The starting design is an antibody Fv modelled against UPF0147 protein CEE45_00835, from the Asgard group, where it lies across a mostly helical surface. Every structure and binding effect described here is computed, and none has been measured.

Target sequence: MEDKIENSKMLLQQISSDHSVPKNIRRAAKEAYMAVTGKNSQEDDPPEVRANFAISILDEISQDPNCPLFARTKIWNILSQLETISAESQE

Starting design: VH: EVQLVQSGAEVKKPGSSVKVSCKASGGSFEFVIISWVRQAPGQGLEWMGGISTLVGTPNYAQKFQGRVTITADESTSTAYMELSSLRSEDTAVYYCARSDRLHTTPVIWGQGTLVTVSS VL: NFMLTQPHSVSESPGKTVTISCTRSSGSIRSIYIYWYQQRPGSAPTTVIYRNKKLPSGVPDRFSGSIDSSSNSASLTISGLKTEDEADYYCQSYPGRRRPMVFGGGTKLTVL

Co-folded model of the target and the binder:
Amino acid sequence: MEDKIENSKMLLQQISSDHSVPKNIRRAAKEAYMAVTGKNSQEDDPPEVRANFAISILDEISQDPNCPLFARTKIWNILSQLETISAESQE
Amino acid sequence: EVQLVQSGAEVKKPGSSVKVSCKASGGSFEFVIISWVRQAPGQGLEWMGGISTLVGTPNYAQKFQGRVTITADESTSTAYMELSSLRSEDTAVYYCARSDRLHTTPVIWGQGTLVTVSS
Amino acid sequence: NFMLTQPHSVSESPGKTVTISCTRSSGSIRSIYIYWYQQRPGSAPTTVIYRNKKLPSGVPDRFSGSIDSSSNSASLTISGLKTEDEADYYCQSYPGRRRPMVFGGGTKLTVL
């Protein structure tokens, strides 16, 4: 569980700092990173809430035709990991 | 401070279309969501659809699918909502609302646009 | 999809405290954020609570928001009621990945 969260954070940082990735995709990756870590808020948001915000952002940009394939692949891996966190809390 | 200013009231005949504008000032129009919400007389708030300025992809409530078109023009910081095939039950106040993508700031509402549909 | 259910009306005297509930029909209240809007007659809505319990600048701290997992609901609490608080109040959330706005039916607050 912790390893998937840390891997998601790492991949998001890679996308957000990669200037070969379009600006809107980089910004979205940064916003998803802030949502996952809770750094966009000074509250103890539950992991499922943080995951759901990040999933929403990443799902939208995964459909952008300007998203490069390598970035899209990372986004899909991140989505798969975050959906595991969201599904556990919905049970 | 962010403000949303909407176009003025309109009176329309049944079967026509209306296009309401929503201009943002005092804040970023990039990476936001502009939502359209209507309120018929004496009724609650009803979401019609919205648009993300991140990708420019609109999202519509099923009730309005096929009749509503939502667009955004980043160069003028303006969003538009067009509702076609108007009926009398479309008489309502139409609001735009702006939120950031992470919903970390309060939603900002436009002042509303009264659309009256009468023969 | 889910629905948010509010009482149709509540009333209370000036100076007292009122609580308006907002119950989620399916899925956990903990997996979403709840927003609260005040709408005075003839006016546009304004945000009084965002992200469950945060107050926008300019909203008095006698307004507060909370979440209760056991009842699967959110609450807006207004203490020290003033006549100017008489308005309609709506809860709202953004469900799922496509983030439509889902509104509660609204609650008319009367201050008598």

Binder residues carry H: for the heavy chain or L: for the light chain, numbered sequentially along each, and target residues have no prefix. H:E30, H:F31 and H:L54 meet the target around K23, N24 and R27, while H:S52, H:R101 and L:R99 converge on E60. L:Y33 lies against D45, V49 and F53. Further salt bridges join L:R51 to D45, L:K53 to E43, and L:R97 to D59 and E83. Each mutant is compared with the parent sequence, meaning the best design so far.

The first mutant combines H:L54->V + L:R30->K, and predicted affinity decreases. In CDR-H2, the leucine rests against N24 and I61 and forms a backbone hydrogen bond with N24, whereas the CDR-L1 arginine only grazes P46, E48 and V49. The mutant yields no reliable pose, so its contacts cannot be read, and both replacements are dropped.

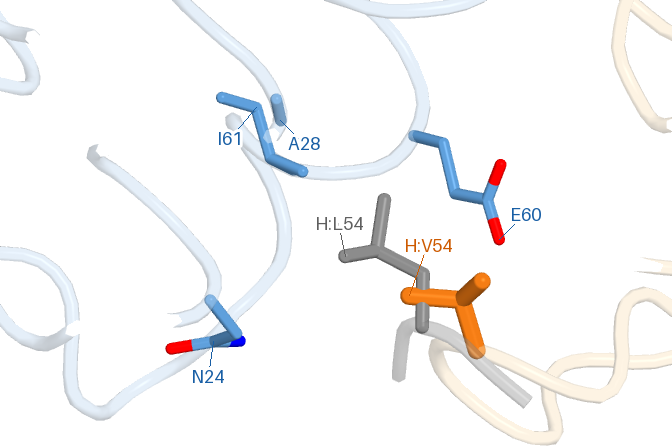
H:L54->V is shown near N24, A28, E60 and I61, with the old side chain gray, the new one orange and target residues blue. Dashes in these pictures mark polar contacts in a single prediction; the description keeps to bonds found in a majority of the models.

With H:L54->V alone, predicted affinity also decreases, and the pose is again uncertain. The valine is therefore unfavorable even without the light-chain replacement. It is hydrophobic like leucine, but shorter and branched nearer the backbone, so it may fit poorly between N24 and I61.

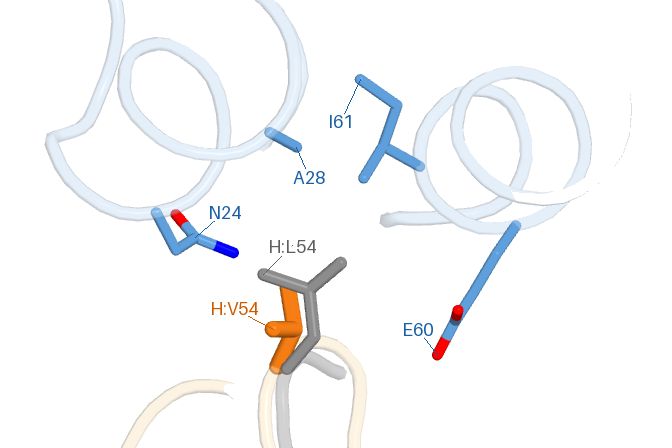
H:L54->V is shown with target residues N24, A28, E60 and I61.

In CDR-H1, H:F31->I decreases predicted affinity. The phenylalanine lies against N24 and R27, while the isoleucine mutant cannot be placed with confidence. Flat rings can stack against amide and guanidinium groups, which a branched aliphatic side chain probably imitates poorly.

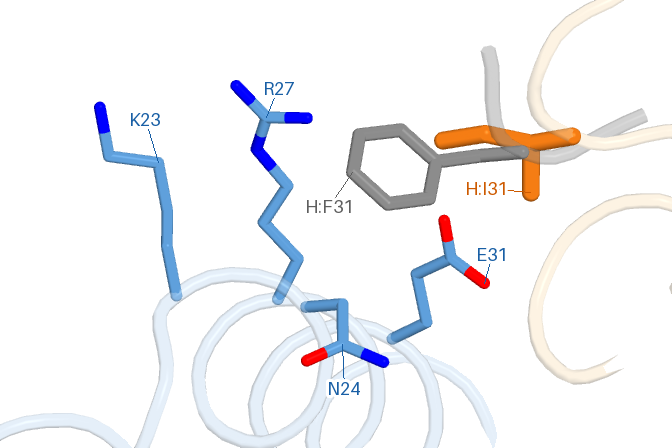
H:F31->I appears beside K23, N24, R27 and E31.

Next comes L:S31->L in CDR-L1, and predicted affinity increases. The serine's backbone hydrogen bond to N52 gives way to contact between leucine and V49, suggesting a benefit from covering nonpolar surface. Elsewhere H:L54 gains A28, while H:L102 loses I57, L:Y33 loses V49 and L:K54 loses E43, so the cause may not be purely local. This mutant becomes the parent sequence.

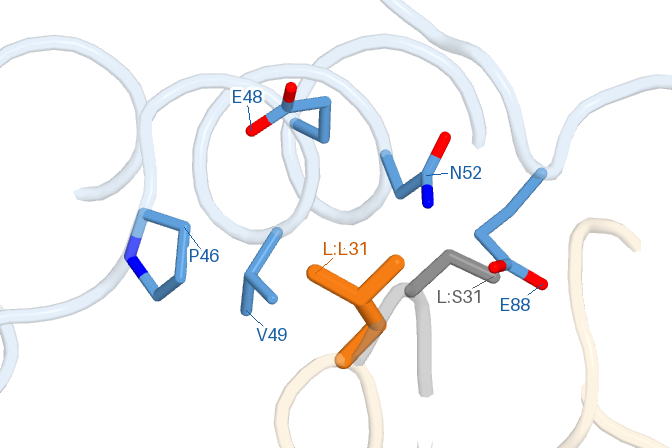
L:S31->L is drawn with P46, E48, V49, N52 and E88.

The pair H:L102->H + L:R98->N brings a large decrease in predicted affinity. In CDR-H3, histidine keeps the leucine's contacts with E31 and N40 and adds hydrogen bonds to both. In CDR-L3, asparagine loses the arginine's faint touch on S56 and D59. Although some contacts form elsewhere, H:F31 and H:L54 both let go of N24. That loss may outweigh the new bonds, but neither replacement can be singled out.

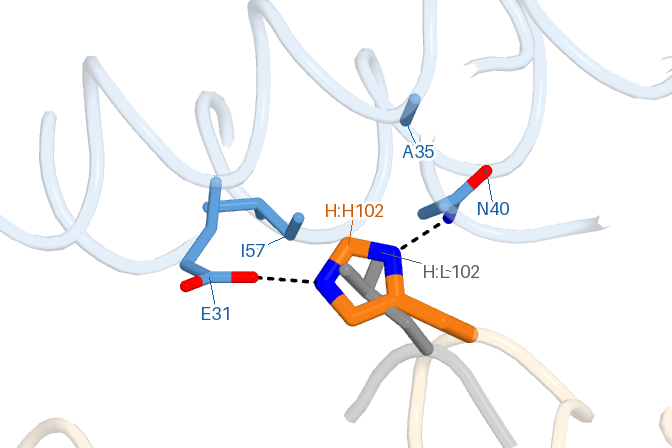
H:L102->H is shown among E31, A35, N40 and I57.

For H:L54->H, predicted affinity decreases sharply. The parent's leucine spans N24, A28, E60 and I61, but histidine touches and hydrogen-bonds only N24. The pose shifts, and H:V55 parts from I61 and D64. A polar ring seems a poor match for the nonpolar side chains of A28 and I61.

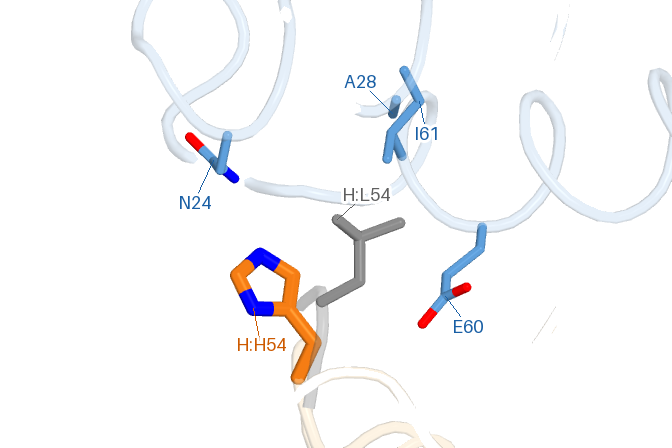
H:L54->H appears with N24, A28, E60 and I61.

One position along, H:V55->W decreases predicted affinity. Tryptophan retains the valine's contacts with E60 and I61 but loses D64. Its neighbor H:L54 also gives up A28, E60 and the backbone hydrogen bond to N24, as though the bulky ring were displacing it.

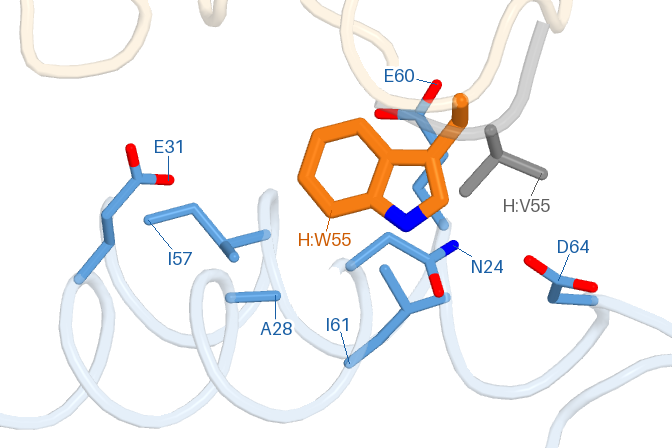
H:V55->W is drawn with N24, A28, E31, I57, E60, I61 and D64.

With L:R98->K, predicted affinity increases. The arginine only brushes S56 and D59, and the lysine has no persistent target contact, so local contacts do not explain the gain. The effect may be indirect, since L:R97 gains a backbone hydrogen bond to S56, L:Y33 regains V49 and H:T104 meets N40. The lysine joins L:L31 in the parent sequence.

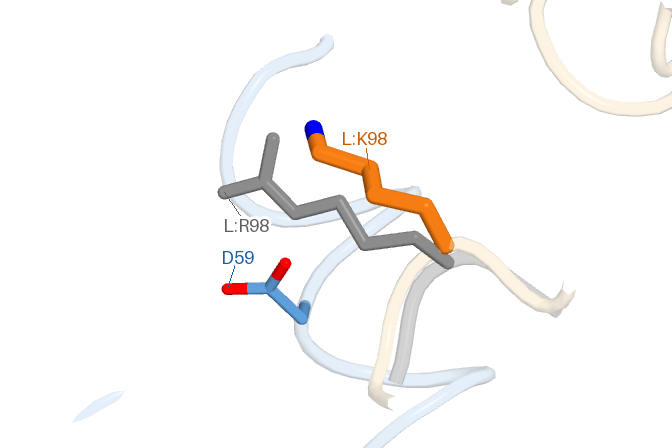
L:R98->K is shown near target residue D59.

In CDR-L2, L:K53->S leads to a decrease in predicted affinity. Lysine forms a salt bridge with E43 in an acidic target loop, whereas the short, neutral serine scarcely reaches it. The lost charge pairing is the likely cost, and the lysine stays.

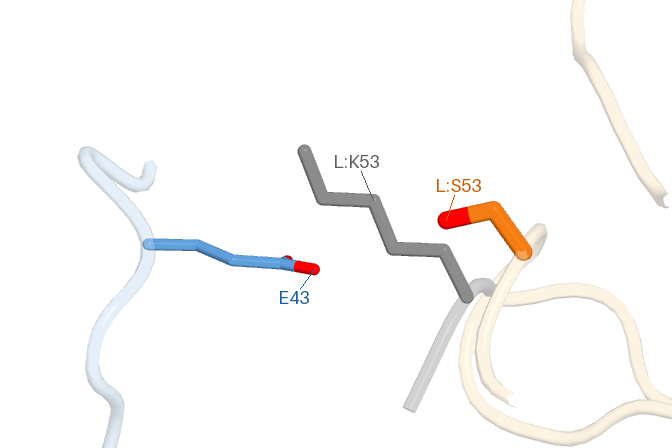
L:K53->S appears beside target residue E43.

Combining H:V55->T + H:L102->F increases predicted affinity. Threonine, close to valine in shape, preserves the contacts with E60, I61 and D64 and adds side-chain and backbone hydrogen bonding to E60. Where the leucine touches E31, A35 and N40, phenylalanine settles against R27, A28, E31 and I57, bridging two helical stretches. H:R101 also gains hydrogen bonds to S56. Either replacement could account for the gain, and both pass into the parent sequence.

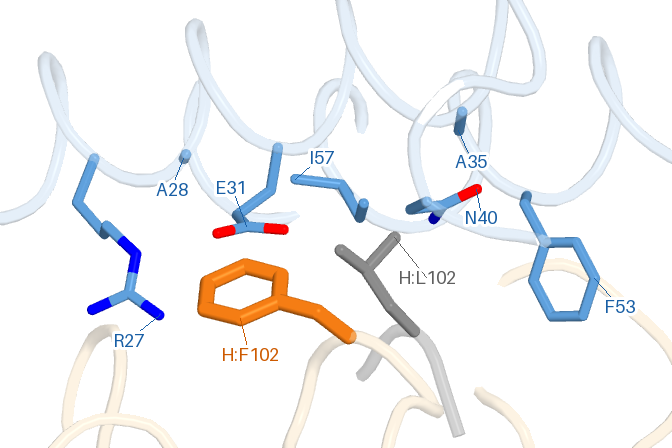
H:L102->F is shown among R27, A28, E31, A35, N40, F53 and I57.

The replacement H:F31->Y greatly decreases predicted affinity. Phenylalanine lies along K23, N24 and R27, but tyrosine only skims R27. The salt bridge from H:E30 to K23 disappears, as does the hold of H:L54 on N24. Taken with the isoleucine result, this suggests a site that suits a flat ring but does not accommodate an added hydroxyl.

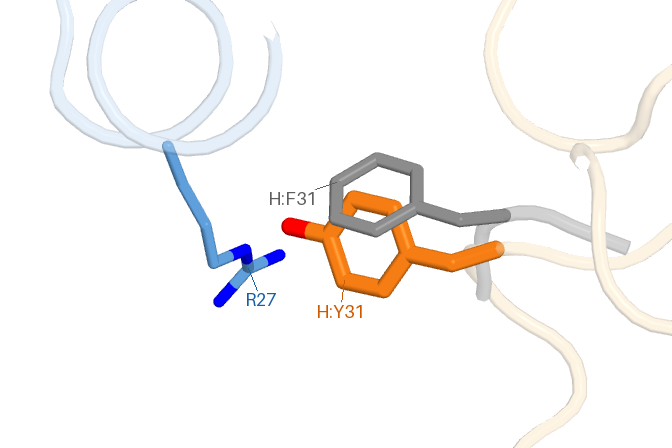
H:F31->Y is shown near R27, with the old binder laid onto the new pose.

With H:T57->R in CDR-H2, the decrease in predicted affinity is large. Threonine hardly meets E60, while arginine reaches Q63 and hydrogen-bonds to its backbone. Meanwhile H:E30 loses its salt bridge with K23, and H:L54 loses A28 and its bond to N24. The new contact appears to come at the expense of more useful ones.

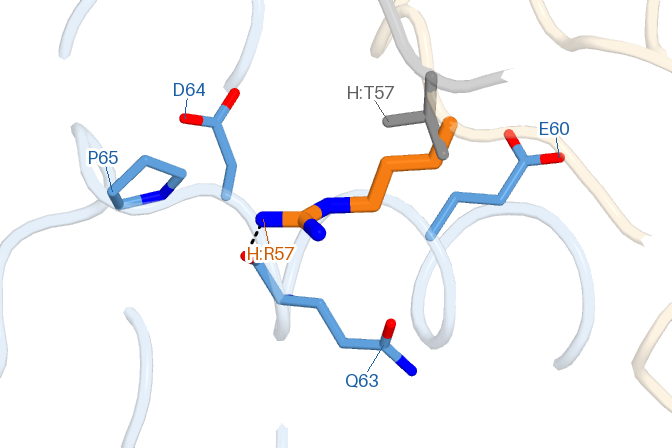
H:T57->R is drawn with E60, Q63, D64 and P65.

In CDR-H3, H:R101->Y decreases predicted affinity steeply. Arginine touches I57, hydrogen-bonds to S56 and forms a salt bridge with E60. Tyrosine still meets I57 and hydrogen-bonds to E60, but supplies neither the charge nor the bonds to S56. A neutral donor is probably an inadequate substitute at this acidic spot.

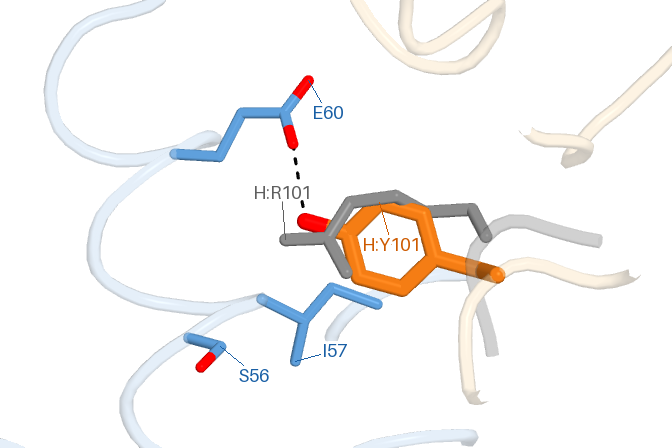
H:R101->Y appears with S56, I57 and E60.

For H:L54->F, predicted affinity decreases by a wide margin. The leucine's fit against N24, A28, E60 and I61 gives way to a pose too uncertain to interpret. Since smaller valine, polar histidine and larger phenylalanine all fall short, the site seems to select for leucine's shape as well as its hydrophobicity.

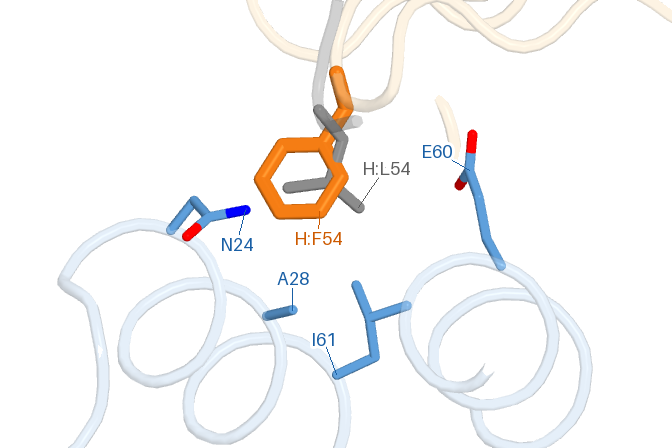
H:L54->F is shown beside N24, A28, E60 and I61.

The mutant H:F29->D + H:D100->Y shows a decrease in predicted affinity. Neither position, in CDR-H1 and CDR-H3 respectively, has lasting target contact before or after. Even so, H:E30 switches from K23 to R27, H:F31 trades N24 for A28, and H:T55 loses I61. One or both replacements may alter how the loops are supported from within.

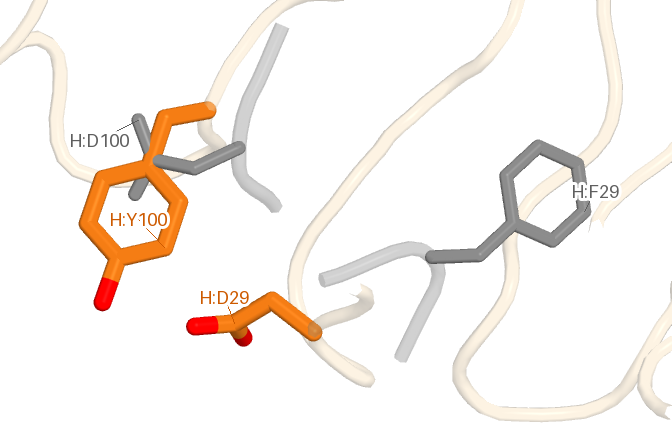
H:F29->D + H:D100->Y is shown with the old binder laid onto the new pose and no target residue close enough to draw.

The best design overall carries H:V55->T + H:L102->F + L:S31->L + L:R98->K. Its predicted affinity is far higher than that of the start, and its interface is modelled with confidence. In this complex L:L31 leans on E48, L:K98 forms a salt bridge with D59, and L:K53 touches E43 without the earlier salt bridge, a reminder that individual contacts vary between models.

Final design: VH: EVQLVQSGAEVKKPGSSVKVSCKASGGSFEFVIISWVRQAPGQGLEWMGGISTLTGTPNYAQKFQGRVTITADESTSTAYMELSSLRSEDTAVYYCARSDRFHTTPVIWGQGTLVTVSS VL: NFMLTQPHSVSESPGKTVTISCTRSSGSIRLIYIYWYQQRPGSAPTTVIYRNKKLPSGVPDRFSGSIDSSSNSASLTISGLKTEDEADYYCQSYPGRKRPMVFGGGTKLTVL

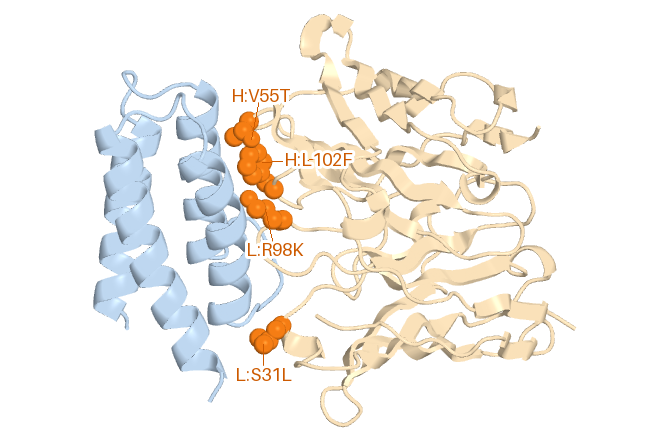
The whole final complex is shown with the target pale blue, the binder pale orange and the side chains that differ from the start as orange spheres.

Against this target, the predictions favor a binder that holds the K23, N24 and R27 patch with an acidic H:E30, a plain aromatic ring at H:F31 and a leucine at H:L54 reaching across to I61. They favor positive charge facing the acidic residues, notably H:R101 at E60 and L:K53 near E43. L:R97 at D59 and E83, and L:Y33 and H:H103 on F53, also carry the modelled interface, though no mutant tests them. Hydrophobic L:L31 and basic L:K98 are each preferred to the starting residue, as is the combination of small, polar H:T55 with aromatic H:F102.

The predictions argue against reshaping H:F31 or H:L54, putting a bulky side chain in place of H:T55 or H:T57, and removing the charge of H:R101 or L:K53. They also disfavor new hydrogen bonds that come with a loosened hold on K23 and N24.